# Minibinder variants against a Rhodospirillum rubrum DUF2794 protein

The target was the DUF2794 domain-containing protein from Rhodospirillum rubrum.

Target sequence: MNKVLRLVDFRRSAQVVHFSRTEINQLLSLYSRQVTKGLWRDYAIDHDDTVARFHVFRHAGEKPLFTVVKRRDAGASAAAQTFSLYAGTHRMRQGEGLLDLIEALEHRMKLVRG

Starting minibinder sequence: SEEEEDLEYLRLIEELDPERVLALMEIFEGFRARGGASQEEKEAALAAFIERFPDRPERNERLARLALGIQ

Here is the predicted structure of the unmutated complex.
Amino acid sequence: MNKVLRLVDFRRSAQVVHFSRTEINQLLSLYSRQVTKGLWRDYAIDHDDTVARFHVFRHAGEKPLFTVVKRRDAGASAAAQTFSLYAGTHRMRQGEGLLDLIEALEHRMKLVRG
Amino acid sequence: SEEEEDLEYLRLIEELDPERVLALMEIFEGFRARGGASQEEKEAALAAFIERFPDRPERNERLARLALGIQ
């Protein structure tokens, strides 16, 4: 299983966009529900100066099925954050609430099975 | 700080196998479904997690404390 986190260095971490513990738990809870159903087999997390990404895979070594991206918004509110849900290069949904994106993704998973 | 704990959690999660991830998330979701958990309930779940996964108990303890919000 390739679960890779890339952190440059703690002494420089103040500039890195990352998921909070709450956000990680929400994403891993989503992952755990889908693994139990046999739909997803793996996940990966990465981040850089501008975004954090959570990828899910049907099989290890394939392209991600979905990616959740957290971006720190530029502007007056430096704490403002936007989440996007991608399938490949296609942005399926964007918003300020991660739980809303997770709910939308789970809804889409149900429709695909139909 | 919260940022330091978040980054520590991310590092610890990096090395988790899927079985351990599933076990932690089952505990977390169970507490959420009940509207939270007492410190005693959290400590009991922590002890059970360490017993189930006895390798590297200090790391597993730190990981579970961060995941479950245990002081």
């Amino acid at each position: 299983m390739n679960k890779v986190l890339r952190l440059v260095d703690f002494r420089r971490s103040a500039q890195v966009v990352h998921f909070s513990r709450t956000e990680i738990n929400q994403l891993l809870s989503l992952y755990s529900r889908q693994v139990t159903k046999g739909l997803w087999r793996d996940y990966a997390i990465d981040h850089d100066d501008t975004v954090a990404r959570f990828h899910v895979f049907r099989h290890a070594g394939e392209k991600p099925l979905f990616t959740v991206v957290k971006r720190r918004d530029a502007g007056a509110s430096a704490a403002a954050q936007t989440f996007s849900l991608y399938a490949g290069t296609h942005r399926m949904r964007q918003g300020e609430g991660l739980l809303d994106l997770i709910e939308a993704l789970e809804h889409r998973m149900k429709l695909v099975r139909g | 700080s919260e940022e330091e704990e978040d980054l520590e959690y991310l590092r610890l999660i990096e090395e988790l196998d899927p079985e351990r991830v599933l076990a932690l998330m089952e505990i977390f979701e169970g507490f959420r479904a009940r509207g939270g958990a007492s410190q005693e309930e959290k400590e009991a779940a922590l002890a059970a997690f360490i017993e189930r996964f006895p390798d590297r108990p200090e790391r597993n303890e730190r990981l579970a404390r961060l995941a479950l919000g245990i002081q």

All structures and binding outcomes described here were computed, and none was measured.

## 1. Leucine 10 to isoleucine

Leu10, in the binder's first helix, lay against target Leu5, His18, Ile24 and Ile45. With its mutation to isoleucine, predicted affinity improved, and this variant became the parent sequence. Ile10 kept only the contacts with Ile24 and Ile45, so its branched shape may have fitted that hydrophobic pair more neatly.

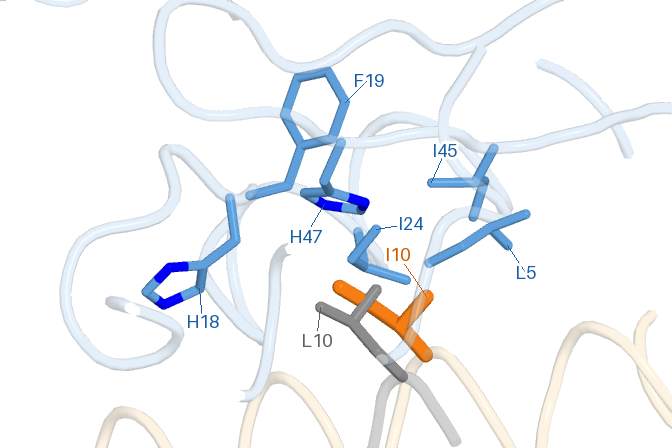
Leucine 10 (old side chain, gray) to isoleucine (new, orange), with target Leu5, His18, Ile24 and Ile45 in blue. Here and below, any dashes link polar atoms that lie close in one sampled model; the text counts only contacts that most of the models share.

## 2. Glutamate 2 to tryptophan

Glu2, near the start of helix 1, only grazed target Arg21. With tryptophan there, the binder was predicted to grip the target far worse, and the mutation was dropped. Trp2 leaned on Arg21, and binder Glu3 gained a hydrogen bond to target Ser13. Removing a negative charge near the arginine may have outweighed these gains.

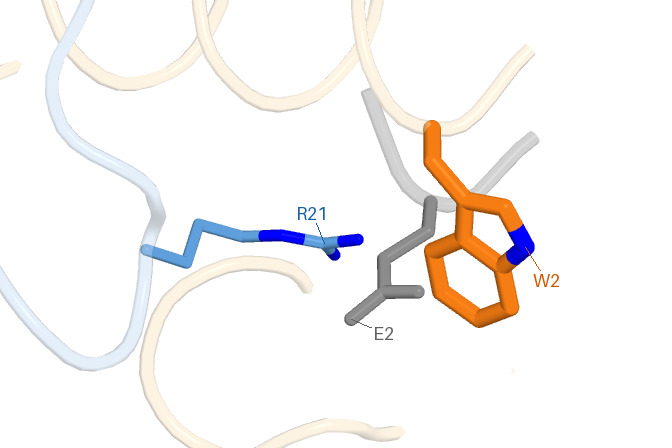
Glutamate 2 to tryptophan, beside target Arg21.

## 3. Leucine 66 to glutamine

Leu66, in helix 4, rested against target Arg21. Incorporating glutamine sharply reduced predicted affinity, so the parent sequence stood. Gln66 hardly reached the arginine, and binder Ile13 traded a backbone hydrogen bond to target Tyr43 for packing. Leucine probably covered the arginine's aliphatic stem better than a polar amide could.

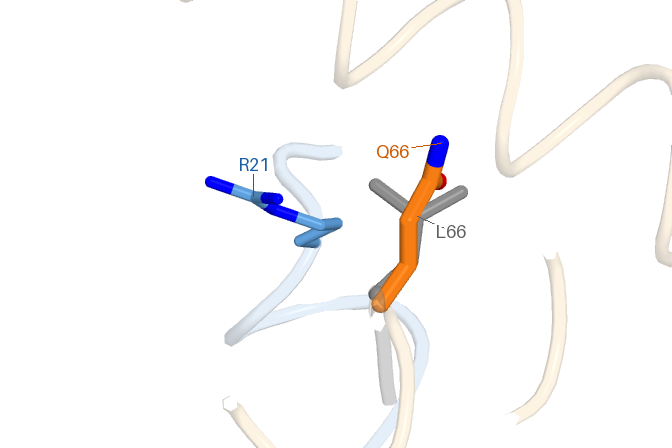
Leucine 66 to glutamine, with target Arg21.

## 4. Glutamate 5 to arginine and phenylalanine 28 to arginine

Glu5 in helix 1 formed a salt bridge with target Arg21, while Phe28 in helix 2 touched target Asn25. The pair of mutations greatly weakened modelled binding, and neither was kept. Arg28 still met Asn25, but Arg5 put a positive charge beside Arg21. Repulsion was a likely cause, although neither mutation was tested alone.

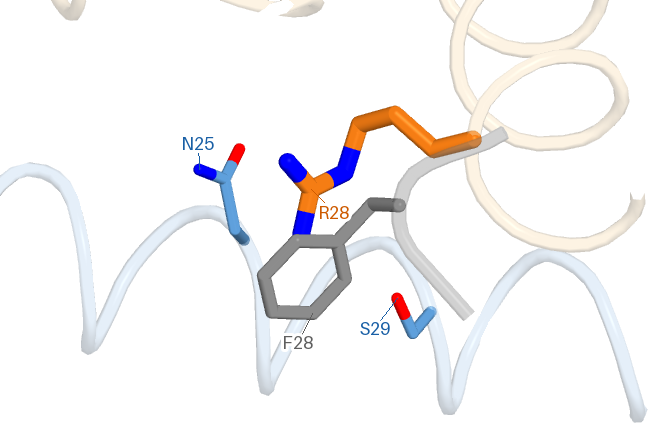
Phenylalanine 28 to arginine, with target Asn25 and Ser29.

## 5. Proline 18 to lysine

Pro18, in the binder's second helix, made only glancing contact with target Tyr31. After mutation to lysine, computed affinity improved, and Lys18 joined Ile10 in the parent sequence. The lysine lay against target Tyr43 and formed a salt bridge with Asp42 on the same strand. This new anchor apparently outweighed losses elsewhere, including the salt bridge from binder Asp6 to target Arg21.

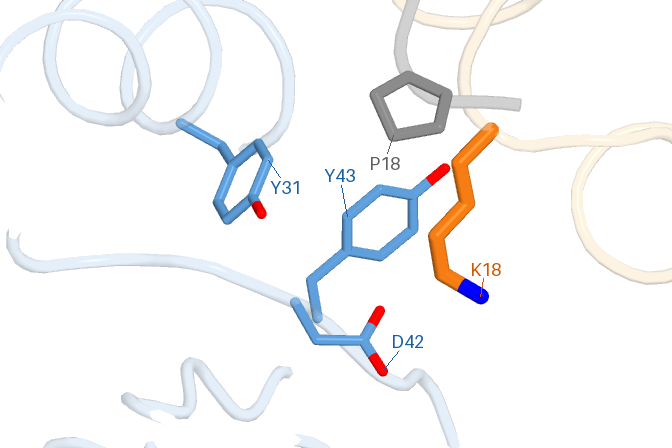
Proline 18 to lysine, with target Tyr31, Asp42 and Tyr43.

## 6. Glutamate 29 to methionine

Glu29, in helix 2, made a hydrogen bond to target Ser29 and a salt bridge to target Arg33. With methionine, the binder's predicted grip was about the same, and glutamate stayed. Met29 touched both residues without those polar bonds, suggesting that packing could substitute for them.

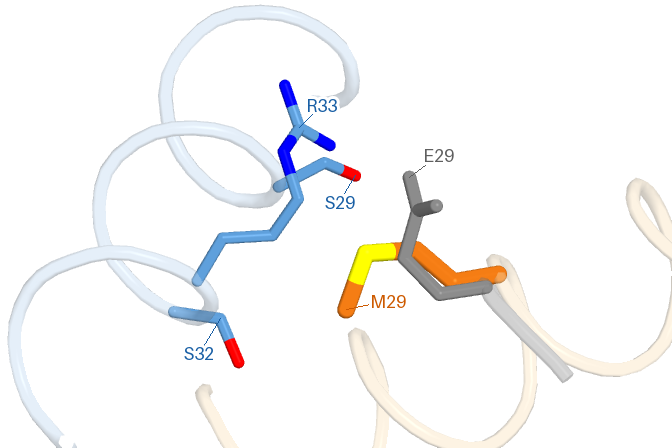
Glutamate 29 to methionine, with target Ser29, Ser32 and Arg33.

## 7. Glutamate 29 to aspartate and alanine 67 to valine

Glu29 engaged target Ser29 and Arg33, and Ala67 in helix 4 made a backbone hydrogen bond to target Asn25. Incorporating both mutations cut expected affinity steeply, and the variant was set aside. The shorter Asp29 held Ser29 but lost Arg33, while Val67 lost the bond to Asn25. Since methionine 29 had shed the same salt bridge harmlessly, valine was the likelier cause, though it was not isolated.

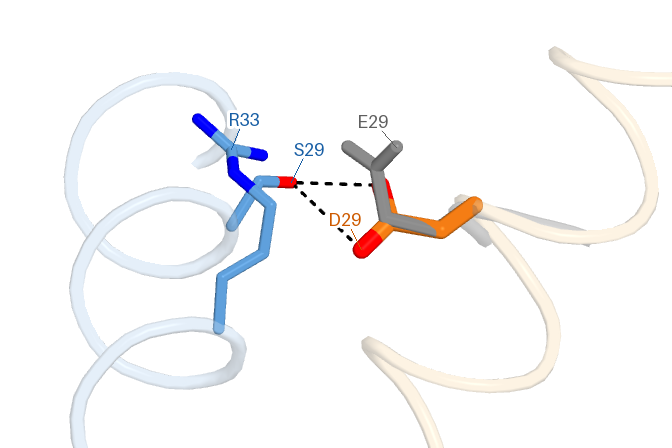
Glutamate 29 to aspartate, with target Ser29 and Arg33.

## 8. Alanine 47 to glutamate

Ala47, in helix 3, had no consistent contact with the target. Mutation to glutamate left predicted binding roughly as it was and was not carried forward. Glu47 found no lasting partner either, probably because it sat away from the interface.

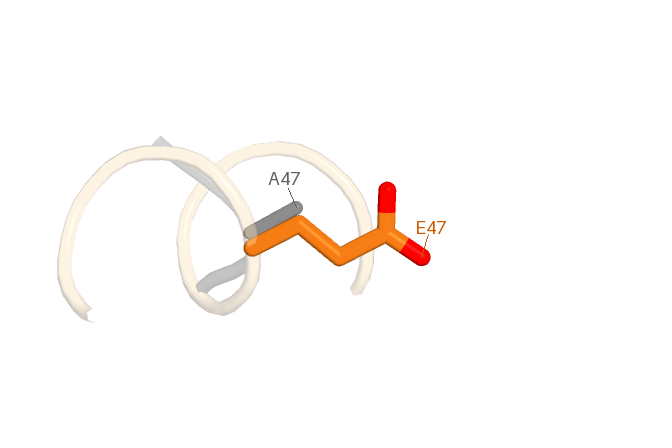
Alanine 47 to glutamate, with no target residue near enough to draw.

## 9. Isoleucine 13 to threonine

Ile13, in helix 1, sat against target Leu28. On mutation to threonine, predicted affinity worsened, so isoleucine remained. Thr13 made a backbone hydrogen bond to target Tyr43 but gave up Leu28. The smaller, more polar side chain likely left that hydrophobic spot less well covered.

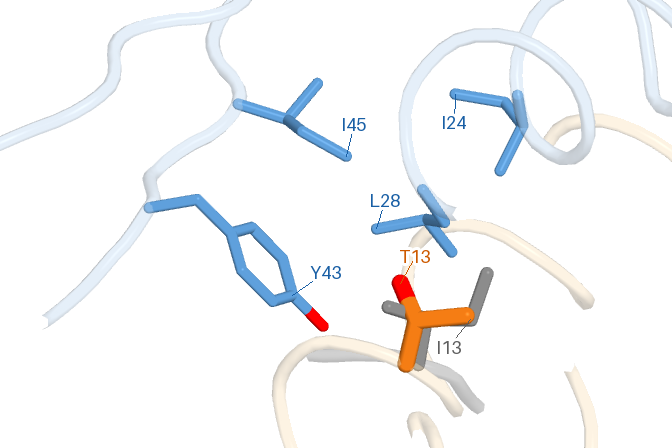
Isoleucine 13 to threonine, with target Ile24, Leu28, Tyr43 and Ile45.

## 10. Phenylalanine 28 to leucine and alanine 67 to phenylalanine

Binder Phe28 and Ala67 both met target Asn25, the latter through a backbone hydrogen bond. With both mutations, the binder was expected to grip far worse, and they were discarded. Leu28 had no stable partner, Phe67 contacted target Leu28 instead of Asn25, and binder Met25 also left Asn25. Stripping the contacts around this asparagine plausibly did the damage, but each mutation's share was unknown.

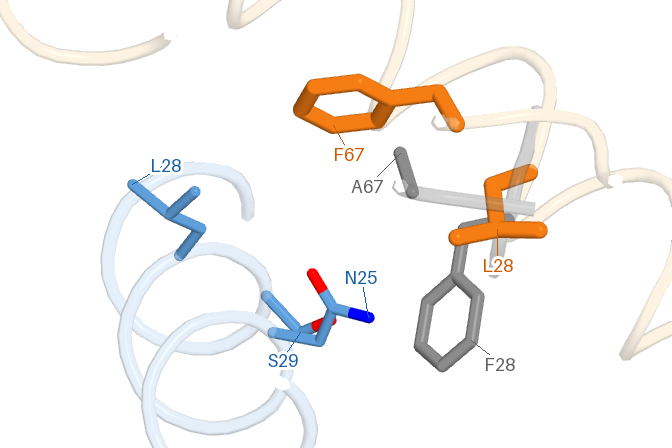
Phenylalanine 28 to leucine and alanine 67 to phenylalanine, with target Asn25, Leu28 and Ser29.

## 11. Lysine 18 to tyrosine

Binder Lys18 paired with target Asp42 and lay along Tyr43. Incorporating tyrosine reduced computed affinity, and lysine was retained. Tyr18 touched target Met1 in place of both partners, which supported the idea that a positive charge near Asp42 mattered.

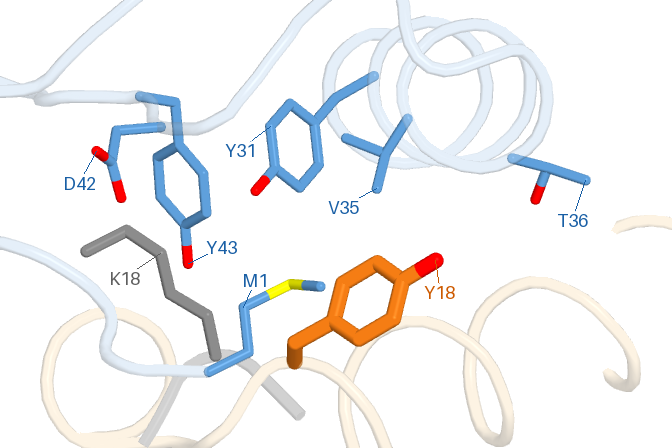
Lysine 18 to tyrosine, with target Met1, Asp42 and Tyr43.

## 12. Isoleucine 10 to lysine and glutamate 14 to aspartate

In the parent sequence's first helix, Ile10 contacted target Ile24 and His47, and Glu14 brushed target Ile45. Together the mutations severely weakened predicted binding, and both were dropped. The variant could not be placed reliably on the target, so its contacts were unknown. A charge facing hydrophobic Ile24 was a plausible problem, though the aspartate may have contributed.

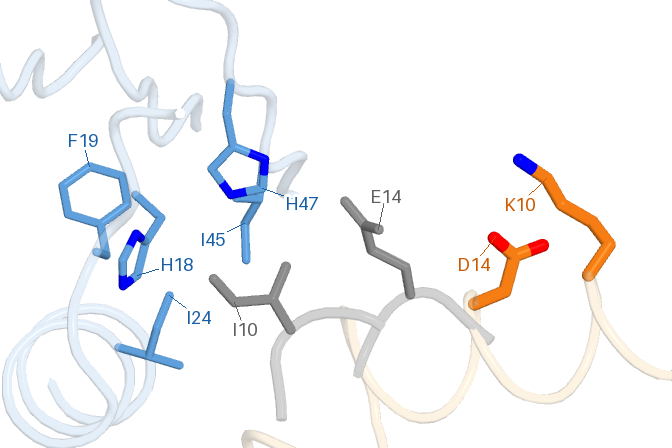
Isoleucine 10 to lysine and glutamate 14 to aspartate, overlaid on the parent's pose near target Ile24, Ile45 and His47.

## 13. Leucine 66 to tryptophan

Binder Leu66 flanked target Arg21. Following mutation to tryptophan, modelled affinity worsened greatly, and leucine stayed. Trp66 still touched Arg21, but binder Met25 and Phe28 both came away from target Asn25. The bulky ring may have shifted the binder; together with the glutamine result, this suggested a need for a medium-sized hydrophobic residue.

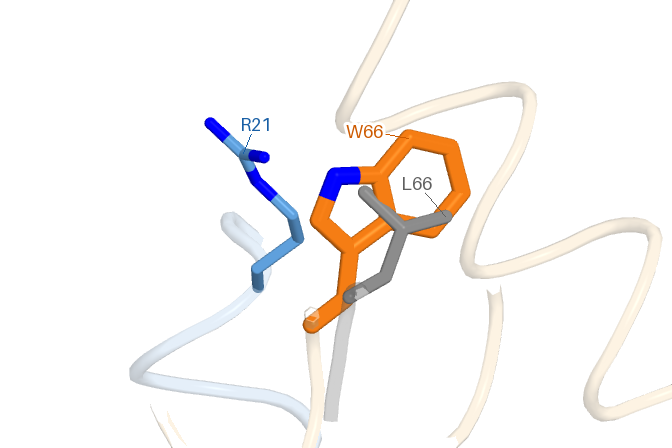
Leucine 66 to tryptophan, beside target Arg21.

## 14. Leucine 22 to alanine

Leu22, in helix 2, nestled against target Tyr31 and Ser32. With alanine, the binder's predicted grip was far worse, and the parent sequence was unchanged. No trustworthy bound arrangement emerged. A lone methyl group presumably could not fill the leucine's space, whether against the target or within the binder's own fold.

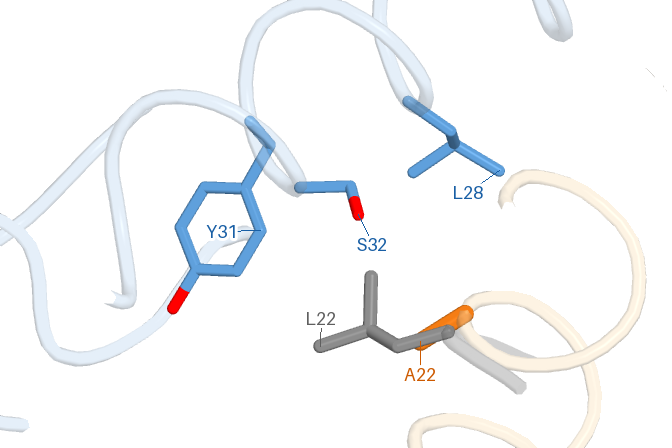
Leucine 22 to alanine, overlaid on the parent's pose near target Leu28, Tyr31 and Ser32.

## 15. Lysine 18 to histidine

Binder Lys18 supplied the salt bridge to target Asp42 and a contact with Tyr43. Incorporating histidine lowered predicted affinity, so it was not adopted. The histidine touched both residues and hydrogen-bonded to Asp42, but a mostly neutral ring probably could not replace a full positive charge.

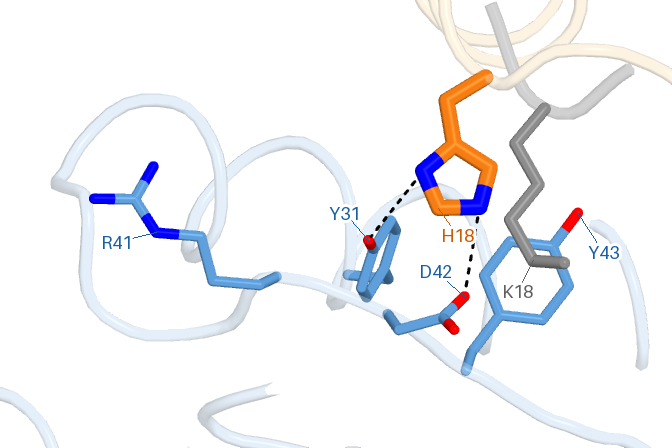
Lysine 18 to histidine, with target Tyr31, Arg41, Asp42 and Tyr43.

## 16. Aspartate 6 to leucine

Asp6, in helix 1, touched target His18 and Ser20 and hydrogen-bonded to the backbone of Arg21. The effect of leucine was to weaken computed binding greatly, and aspartate was kept. Leu6 preserved the packing but could not make the hydrogen bond, and binder Glu5 lost its salt bridge to Arg21. The aspartate likely held helix 1 in register at the start of the target's helix.

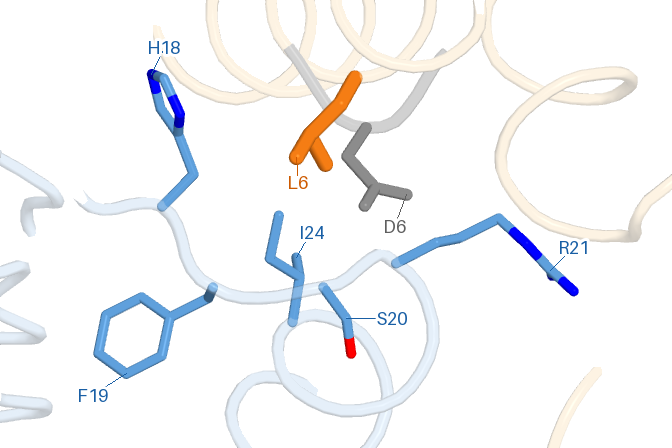
Aspartate 6 to leucine, with target His18, Ser20 and Arg21.

## 17. Glutamate 14 to lysine and valine 21 to serine

Glu14 in helix 1 skimmed target Ile45, and Val21 in helix 2 only just reached target Leu28 and Tyr43. With both mutations, predicted affinity improved, and the variant became the parent sequence. Lys14 lay against Ile45 and hydrogen-bonded to its backbone, while Ser21 merely grazed Tyr43. The new bond to the target's strand could explain the gain, but the two mutations were never separated.

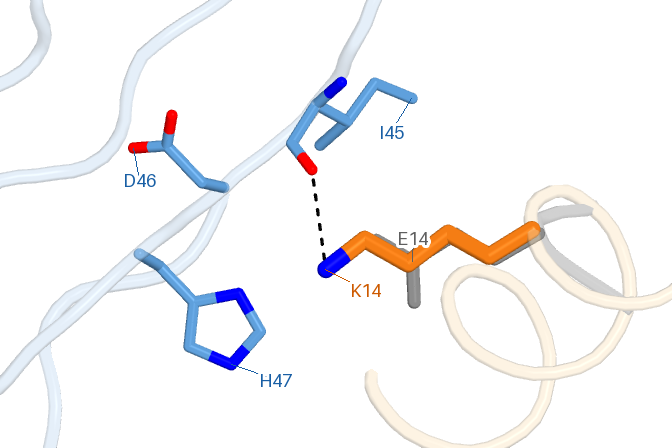
Glutamate 14 to lysine, with target Ile45, Asp46 and His47.

## 18. Phenylalanine 28 to methionine

Binder Phe28 rested on target Asn25. With methionine, the binder was predicted to grip about as well, and phenylalanine remained. Met28 kept that contact, although binder Glu29 lost its hold on target Ser29 and binder Lys14 its packing with target Ile45. An aromatic ring therefore seemed dispensable here.

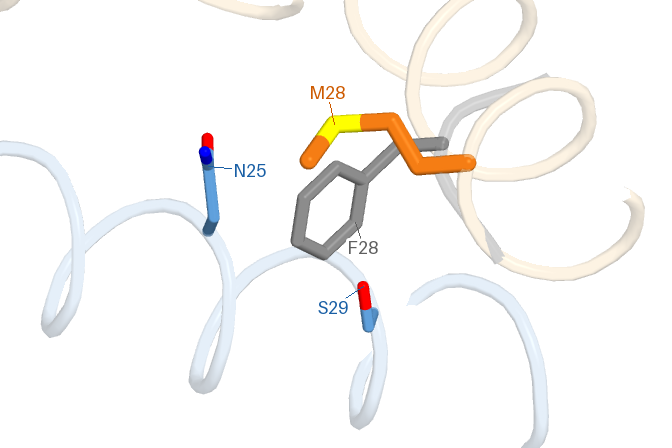
Phenylalanine 28 to methionine, with target Asn25 and Ser29.

## 19. Methionine 25 to isoleucine

Met25, in the binder's second helix, spanned target Asn25, Leu28 and Ser29. Incorporating isoleucine did not appreciably alter predicted affinity, and methionine was retained. Ile25 reached the same residues, with some packing lost at binder Lys14 and Leu22. Either hydrophobic side chain appeared to suit this face of the target's helix.

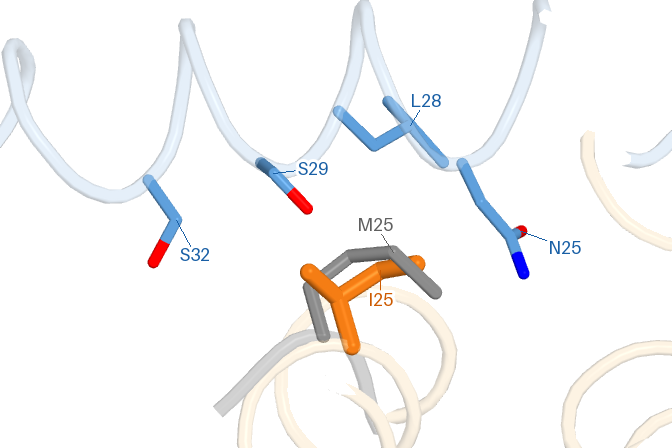
Methionine 25 to isoleucine, with target Asn25, Leu28, Ser29 and Ser32.

## Final design and target preferences

Variant 17 was the best design, with predicted binding far better than the starting sequence's. It carried leucine 10 to isoleucine, glutamate 14 to lysine, proline 18 to lysine and valine 21 to serine.

Final sequence: SEEEEDLEYIRLIKELDKERSLALMEIFEGFRARGGASQEEKEAALAAFIERFPDRPERNERLARLALGIQ

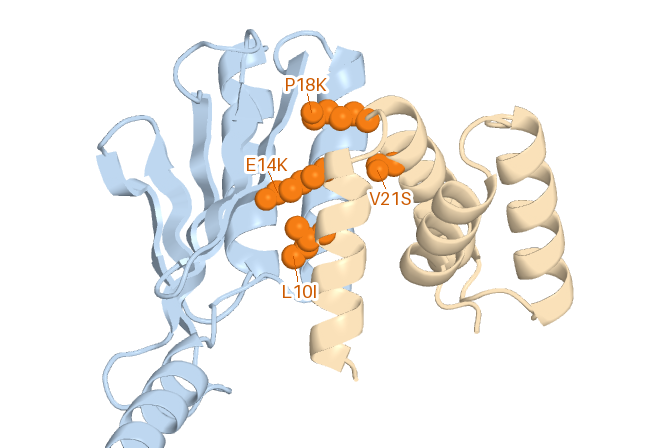
The final complex, with the target pale blue, the binder pale orange and side chains that differ from the start as orange spheres.

The predictions favored a binder that gripped the target's helix while reaching the neighboring strand. Around target Arg21, they favored aspartate at binder position 6, leucine at 66 and probably glutamate at 2 and 5. Along the helix, they favored isoleucine at binder positions 10 and 13, leucine at 22 and sizeable hydrophobic side chains at 25 and 28, with Ala67 keeping its backbone bond to target Asn25. At the strand, they preferred lysine at binder position 18, facing target Asp42, and lysine at 14, facing target Ile45, the latter tested only alongside Ser21. Binder position 29 tolerated methionine, and 47 tolerated glutamate.

The predictions disfavored shrinking binder residues 13 or 22, removing the charge at 6 or 18, and placing tryptophan at 2 or a polar or oversized residue at 66. Less certainly, because the mutations came in pairs, they also argued against positive charge at 5 or 10 and larger side chains at 67.